# Mutating a nanobody against dethiobiotin synthetase BioD

The target was BioD, the ATP-dependent dethiobiotin synthetase of Hydrogenophaga sp., an enzyme of biotin synthesis. The binder was a 116-residue nanobody. All structures here were modeled, so read every effect on binding as a prediction and not a measurement.

Target sequence: MPGSFFVLGEGECAHWAALALMACLREQGLRIAALMPLARDAQWRQGRWHSERVAQLQAASSFAFPATALCPWPQPDPTDPSQAATAQRHPPNPDELADSFAVLATWADLVVVDGAGDPEESLAPGLAIDDMVQALGLPVVVACENSDTSRRQAKAAVMRCRERGIPVIGWVVAGEPLGCTLSAPCLGQIPADELHDPARASRRIDASHLLGLLGVGGGVGVQDPGQARH

Starting nanobody: QVQLVESGGGLVRTGGSLRLSCAASGSNIRILSVKWYRQAPGLQREWIATIFFNGRTYYASSVEGRFTGSRENEETVYLYLNNLEPEDTAVYYCEVFILDTLDDYWGQGTQVTVSS

The predicted pose of the binder on its target:
Amino acid sequence: MPGSFFVLGEGECAHWAALALMACLREQGLRIAALMPLARDAQWRQGRWHSERVAQLQAASSFAFPATALCPWPQPDPTDPSQAATAQRHPPNPDELADSFAVLATWADLVVVDGAGDPEESLAPGLAIDDMVQALGLPVVVACENSDTSRRQAKAAVMRCRERGIPVIGWVVAGEPLGCTLSAPCLGQIPADELHDPARASRRIDASHLLGLLGVGGGVGVQDPGQARH
Amino acid sequence: QVQLVESGGGLVRTGGSLRLSCAASGSNIRILSVKWYRQAPGLQREWIATIFFNGRTYYASSVEGRFTGSRENEETVYLYLNNLEPEDTAVYYCEVFILDTLDDYWGQGTQVTVSS
């Protein structure tokens, strides 16, 4: 699906960058859905999984998609002992993720894939986030904040994408400017006090640059209701 | 308004077979995906199969090779349960995602009981 992309980065940084990018793209008149391969903040309540991160992606999406369409693998926070025994027995599967993506693509112009989490952590035996990136074959936007950990993980993500022939089309800075580059265009810098407000954060994204890199037309009337893009 | 009906459960002996159906009714119904779950007494609901509108299917390891999902049409999906064992005794539920409403729906469940 043209114009869709995967957001990688440490923990919350990737998640908030994904929300900012979604808000930016919606402001350009695009119909946006999110996909979160695995949520590790889910709680089992009243016979259903609930995740604040998934709820935020629902609210940022252009349609009222149900949580189960946006997140195939809700998981409890591994550090919360009250939820440890409720772990889901539906193992993550890259091919199943691709089919979940295709469902959202029926309605959306773009799907933003939220790759928040520890990129070194196994999602299942023999399965890492990079396998999900490979399965979707989407270009990557890297989210990074000005910390030693985030910079190391961002550089590692760029290197792994390069080794696999996956394009890194840009990066987003959360907080203070980095003292280095990631061999990709900077799409924006979001001040720390704006990061958790997607409407404000979206204004820090260079919308025209982003649309150009995604190969999506800009300006008035960019979305023609005629021929379906899906 | 969408109504979702599961059917096909019943009592069978070990080694027997059943066909469950998950049918959506209403105006302009197009199922995009169906997930099958089961819940045995005192246990959590367990995912067992996913069937997508493109015909692709995925199974939990506990049922793979014994259970087969198939899409009959845009409104109906089947789950064939073969070589049933007492451990398969549960209430079986389907959850459907419908294109036309962009929403998930659950059935009331159908009981499968496998006797020794």

Residues are numbered sequentially along each chain, without an antibody numbering scheme.

The site centered on a target helix carrying the acidic D95, E96 and D99, followed by S100, V103 and W107. Beside it lay a largely nonpolar stretch from F63 to A69. In the starting model, the nanobody's CDR2 loop covered the acidic part of the helix, and its CDR3 loop lay against the nonpolar stretch and target W107. Binder L32 in CDR1 touched target V103, while binder W47 in the framework rested on target H90 and P91.

## 1. Y to D at position 58

The first variant changed Y to D at position 58, in CDR2, and was predicted to bind far more weakly than the starting design.

Binder Y58 had lain against target N93, D95, E96 and D99, with hydrogen bonds to the backbone of D95 and to D99. The variant could not be placed reliably on the target, so its new contacts were unknown. Aspartate probably removed the ring's broad contact while bringing negative charge to an already acidic surface.

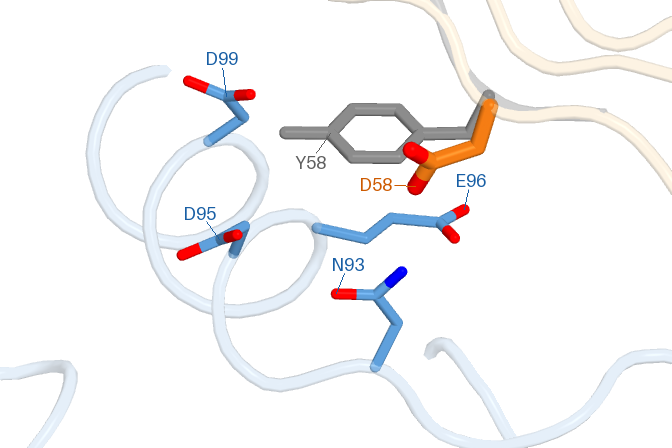
Y to D at position 58, overlaid on the earlier pose near target N93, D95, E96 and D99, with the old side chain gray, the new one orange and target residues blue. In every panel, a dashed line is a polar contact in that particular model; the text follows the consensus of the predictions, so the two can differ.

## 2. F to G at position 52

Mutating F to G at position 52, also in CDR2, ranked far lower than the starting design.

The binder's phenylalanine had spanned target E96, D99, S100 and V103, about two turns of helix. Even charged residues offer nonpolar carbon atoms on which a ring can rest. Glycine has no side chain to cover them and may also have loosened the loop, which could explain why no dependable binding arrangement emerged.

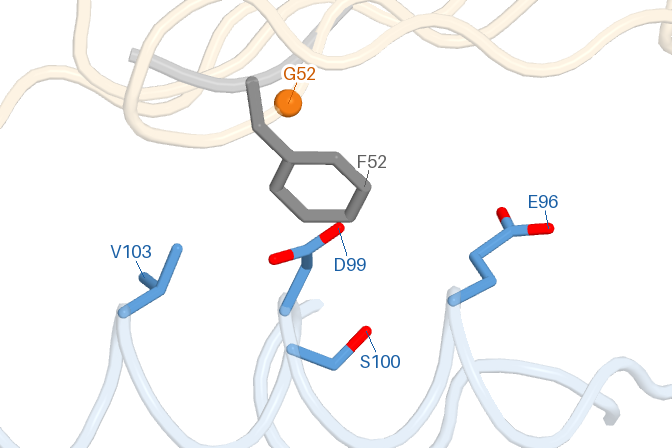
F to G at position 52, overlaid on the earlier pose near target E96, D99, S100 and V103.

## 3. Y to N at position 58

The mutation of Y to N at position 58 was predicted to impair binding severely.

The model left the complex uncertain. Asparagine is neutral and can form hydrogen bonds, so charge repulsion could not be the whole explanation at this position. It is much shorter than tyrosine, and probably could neither cover the surface from target N93 to D99 nor reach the same bonding partners.

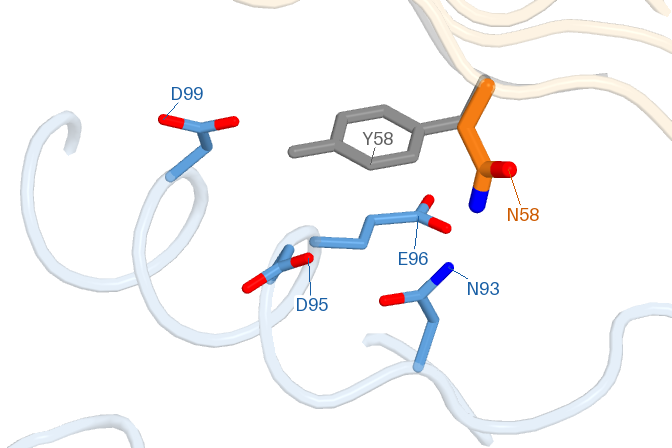
Y to N at position 58, overlaid on the earlier pose near target N93, D95, E96 and D99.

## 4. Y to K at position 58

With Y changed to K at position 58, the nanobody ranked far below the starting design.

Lysine is long and positive, which in principle complements target D95, E96 and D99. Yet the model found no convincing fit. A thin, flexible chain seemed a poor substitute for a flat ring, and exposed salt bridges often gain little because water competes for both charges.

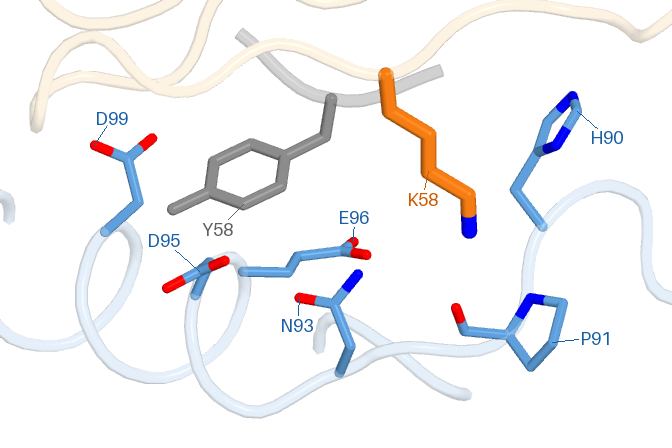
Y to K at position 58, with target H90, P91, N93, D95, E96 and D99.

## 5. Y to R at position 58

A variant carrying Y to R at position 58 was predicted to bind much more weakly.

Arginine combines positive charge with a flat tip that donates hydrogen bonds, but its placement was also unreliable. Negative, neutral and positive replacements had now fared alike. This suggested that tyrosine's shape and bonding geometry mattered more than matching the target's charge. The starting design remained the best design so far.

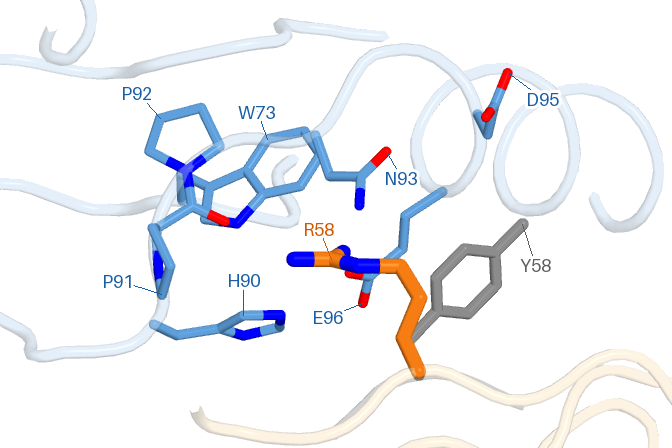
Y to R at position 58, overlaid on the earlier pose near target H90, P91, N93, D95 and E96.

## 6. F to L at position 97

Changing F to L at position 97, in CDR3, was predicted to improve binding.

Binder F97 had touched target P66, A69 and V103. Leucine kept P66 and A69 but no longer reached V103, so the contacts alone did not explain the gain. A smaller hydrophobic side chain may simply have sat more comfortably against the proline and alanine. This variant became the best design so far.

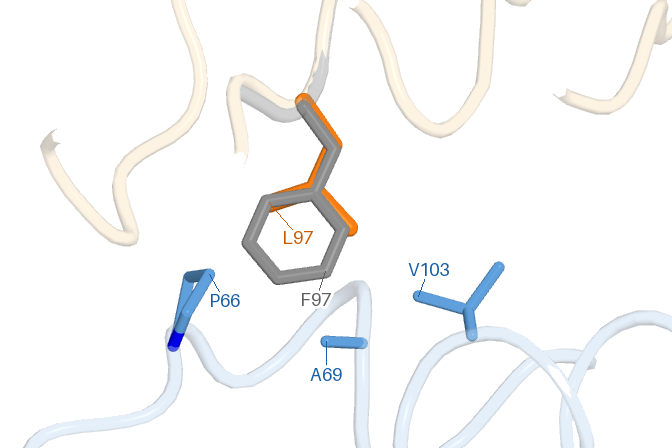
F to L at position 97, with target P66, A69 and V103.

## 7. N to S at position 54 and T to S at position 101

This variant combined N to S at position 54, in CDR2, with T to S at position 101, in CDR3. It ranked higher than the best design so far.

Binder N54 had formed a hydrogen bond with target D99, whereas S54 had no lasting contact. Binder T101 had made no consistent contact, and S101 only grazed target A64, F65 and P66.

More happened nearby. Binder D100 gained a backbone-to-backbone hydrogen bond with target A64, binder L102 gained a backbone hydrogen bond involving target Q58, and binder L97 reached target T68. Meanwhile, binder F53 left target V103, and binder L102 left target F63 and F65. CDR3 appeared to have settled differently, perhaps to its advantage. Neither mutation could be credited alone, and both were carried forward.

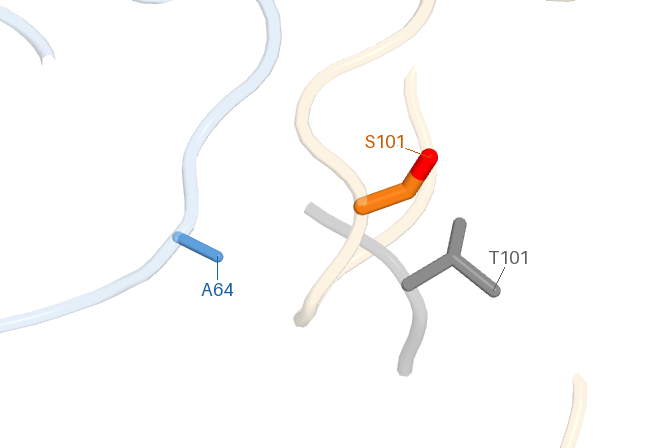
T to S at position 101, with the old binder overlaid on the new pose near target A64.

## 8. T to M at position 50 and E to W at position 95

Pairing T to M at position 50 with E to W at position 95 was predicted to impair binding greatly.

Binder T50 in CDR2 had hydrogen-bonded to target E96, and binder E95 at the base of CDR3 to target T68. Both replacements were bulkier and more hydrophobic, and the variant had no well-defined position on the target. Crowding or lost polar contacts could have been responsible, but the two mutations' effects could not be separated.

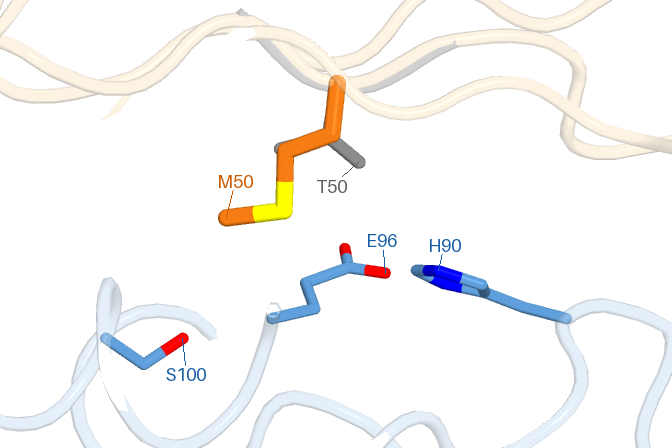
T to M at position 50, overlaid on the earlier pose near target H90, E96 and S100.

## 9. Y to S at position 58 and L to Y at position 99

Two mutations, Y to S at position 58 and L to Y at position 99, together ranked far lower than the best design so far.

No trustworthy complex was obtained. Serine removed the ring lying on target N93, D95, E96 and D99, which, judging by earlier variants, may have been enough. Binder L99 in CDR3 had nestled against target F65 and W107. Whether a larger, more polar tyrosine could fit there remained open.

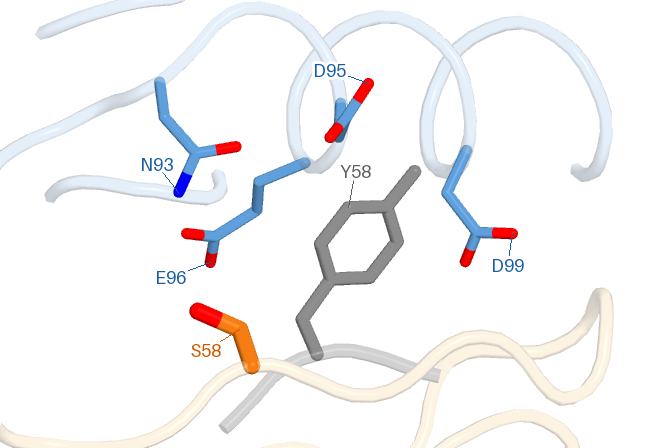
Y to S at position 58, with target N93, D95, E96 and D99.

## 10. D to I at position 104

Mutating D to I at position 104, in CDR3, left predicted binding about the same.

Binder D104 had touched and hydrogen-bonded to target T68, and made a backbone hydrogen bond involving target R48. Isoleucine instead rested on target P66. Elsewhere, binder F53 gained contact with target A102, V103 and T106, while binder W47 left target P91. The hydrogen bonds from binder T50 to target E96 and binder E95 to target T68 also disappeared.

New nonpolar contact seemed to offset the losses. The mutation was not kept.

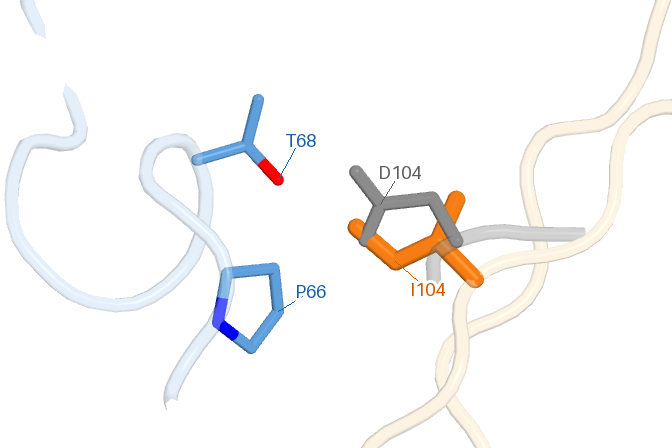
D to I at position 104, with the old binder overlaid on the new pose near target P66 and T68.

## 11. D to G at position 100

With D changed to G at position 100, in CDR3, the nanobody was predicted to bind more tightly.

Binder D100 had held target A64 through a hydrogen bond between backbones, which glycine preserved. The neighboring binder L99 also gained contact with target F63. Glycine permits backbone angles that other residues resist, and may have let the loop lie closer to this nonpolar patch. Removing a charge may also have helped. The variant became the best design so far.

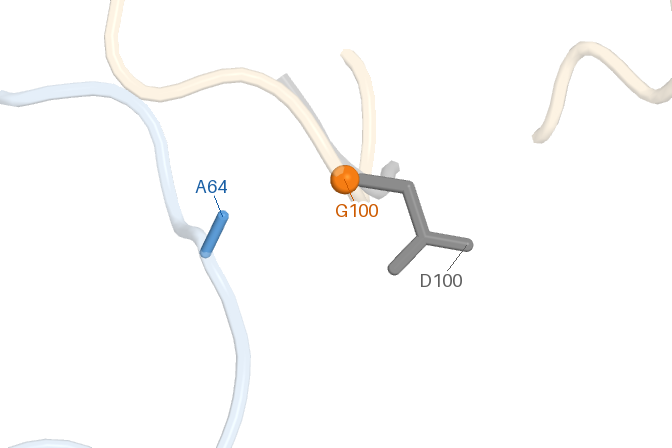
D to G at position 100, with target A64.

## 12. L to R at position 97

The variant with L to R at position 97 ranked much lower than the best design so far.

Binder L97 had fitted against target P66, T68 and A69, whereas the arginine variant could not be positioned with confidence. None of those residues offers a countercharge, and arginine is long and costly to strip of water. Together with the earlier phenylalanine, this pointed to a preference for a compact hydrophobic side chain.

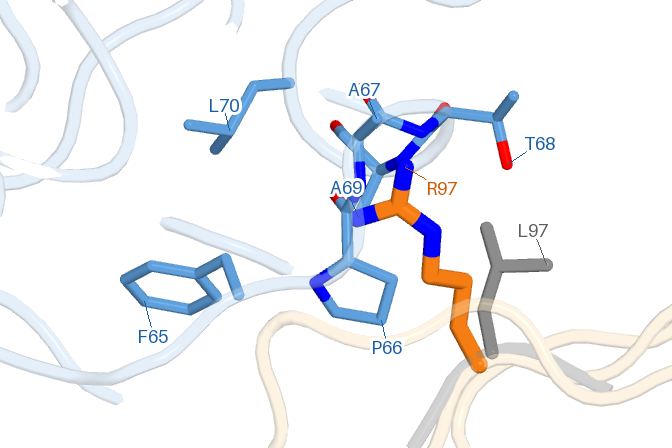
L to R at position 97, overlaid on the earlier pose near target F65, P66, T68 and A69.

## 13. L to M at position 32 and D to W at position 104

Combining L to M at position 32, in CDR1, with D to W at position 104 was predicted to impair binding sharply.

Binder L32 had touched target V103, and binder D104 had hydrogen-bonded to target R48 and T68. The variant's contacts could not be established. Since isoleucine had been tolerated at position 104, losing the aspartate was unlikely to be the whole cause. Tryptophan's bulk was a plausible problem, though the methionine could also have contributed.

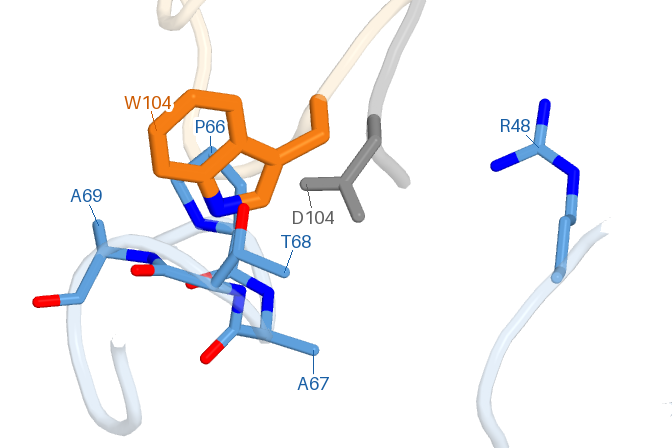
D to W at position 104, overlaid on the earlier pose near target R48, P66, T68 and A69.

## 14. G to A at position 100

After mutation of G to A at position 100, the nanobody was predicted to bind more weakly.

The backbone hydrogen bond to target A64 survived, so the contacts did not account for the decline. Glycine had now outranked both aspartate and uncharged alanine. This suggested that backbone freedom or limited space mattered beyond charge. The glycine was retained.

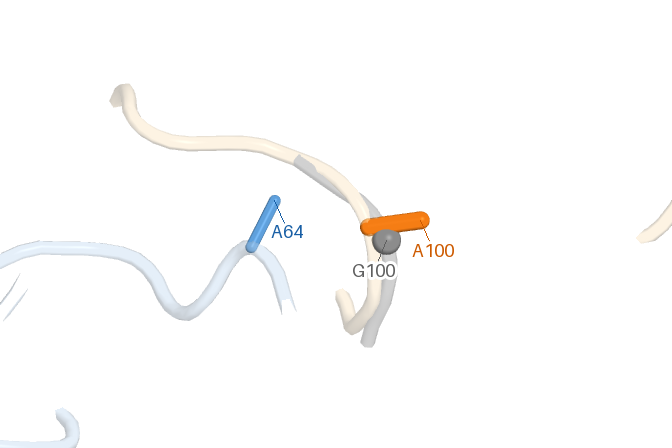
G to A at position 100, with target A64.

## 15. F to D at position 52 and Y to F at position 58

A variant with F to D at position 52 and Y to F at position 58 ranked far lower than the best design so far.

The model did not settle on a credible complex. Aspartate replaced the ring covering target E96, D99, S100 and V103 with a charge those acidic residues would likely repel. Phenylalanine kept a ring at position 58 but lacked the hydroxyl for hydrogen bonding to the target. Because the change at position 52 could have explained the result by itself, the hydroxyl's importance remained unresolved.

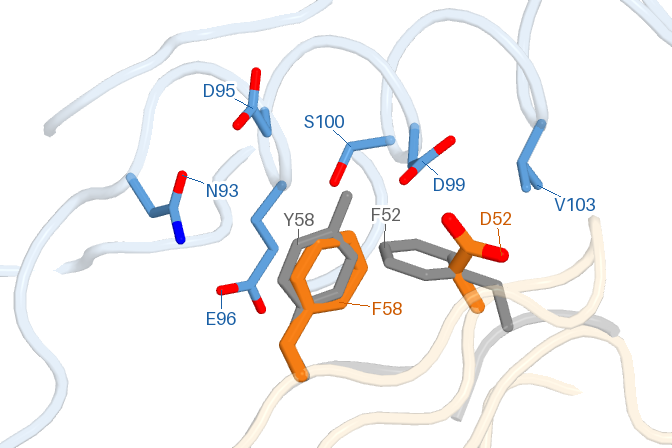
F to D at position 52 and Y to F at position 58, overlaid on the earlier pose near target N93, D95, E96, D99, S100 and V103.

## The best design and what the target favors

The overall best was variant 11, carrying N to S at position 54, F to L at position 97, D to G at position 100 and T to S at position 101. It ranked far higher than the starting design, and its interface was modeled with confidence.

Final nanobody: QVQLVESGGGLVRTGGSLRLSCAASGSNIRILSVKWYRQAPGLQREWIATIFFSGRTYYASSVEGRFTGSRENEETVYLYLNNLEPEDTAVYYCEVLILGSLDDYWGQGTQVTVSS

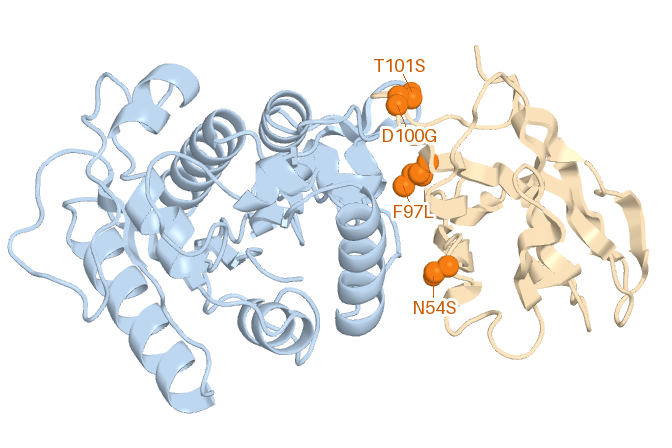
The whole final complex, with the target pale blue, the binder pale orange and side chains that differ from the start shown as orange spheres.

On the target's acidic helix, the predictions favored keeping the binder's two aromatic rings: F52 across target E96 to V103, and Y58 against target D95, E96 and D99. Binder T50 and R56 added a hydrogen bond to target E96 and a salt bridge to target D99, though neither was mutated alone. The same caution applied to binder L32 on target V103, and to the framework contacts, including binder W47 on target H90 and P91.

Along the nonpolar stretch, the predictions favored a compact leucine at binder position 97 and glycine at position 100, whose backbone bonded to target A64. Between them, binder L99 lay against target F63, F65 and W107. Binder position 104 accepted either aspartate or isoleucine.

The predictions argued against removing either ring, even for a charge complementary to the target at position 58, and against arginine at position 97 or a side chain at position 100. Bulkier residues at binder positions 50, 95, 99 and 104 were also suspect, but had ranked lower only in combination with other mutations.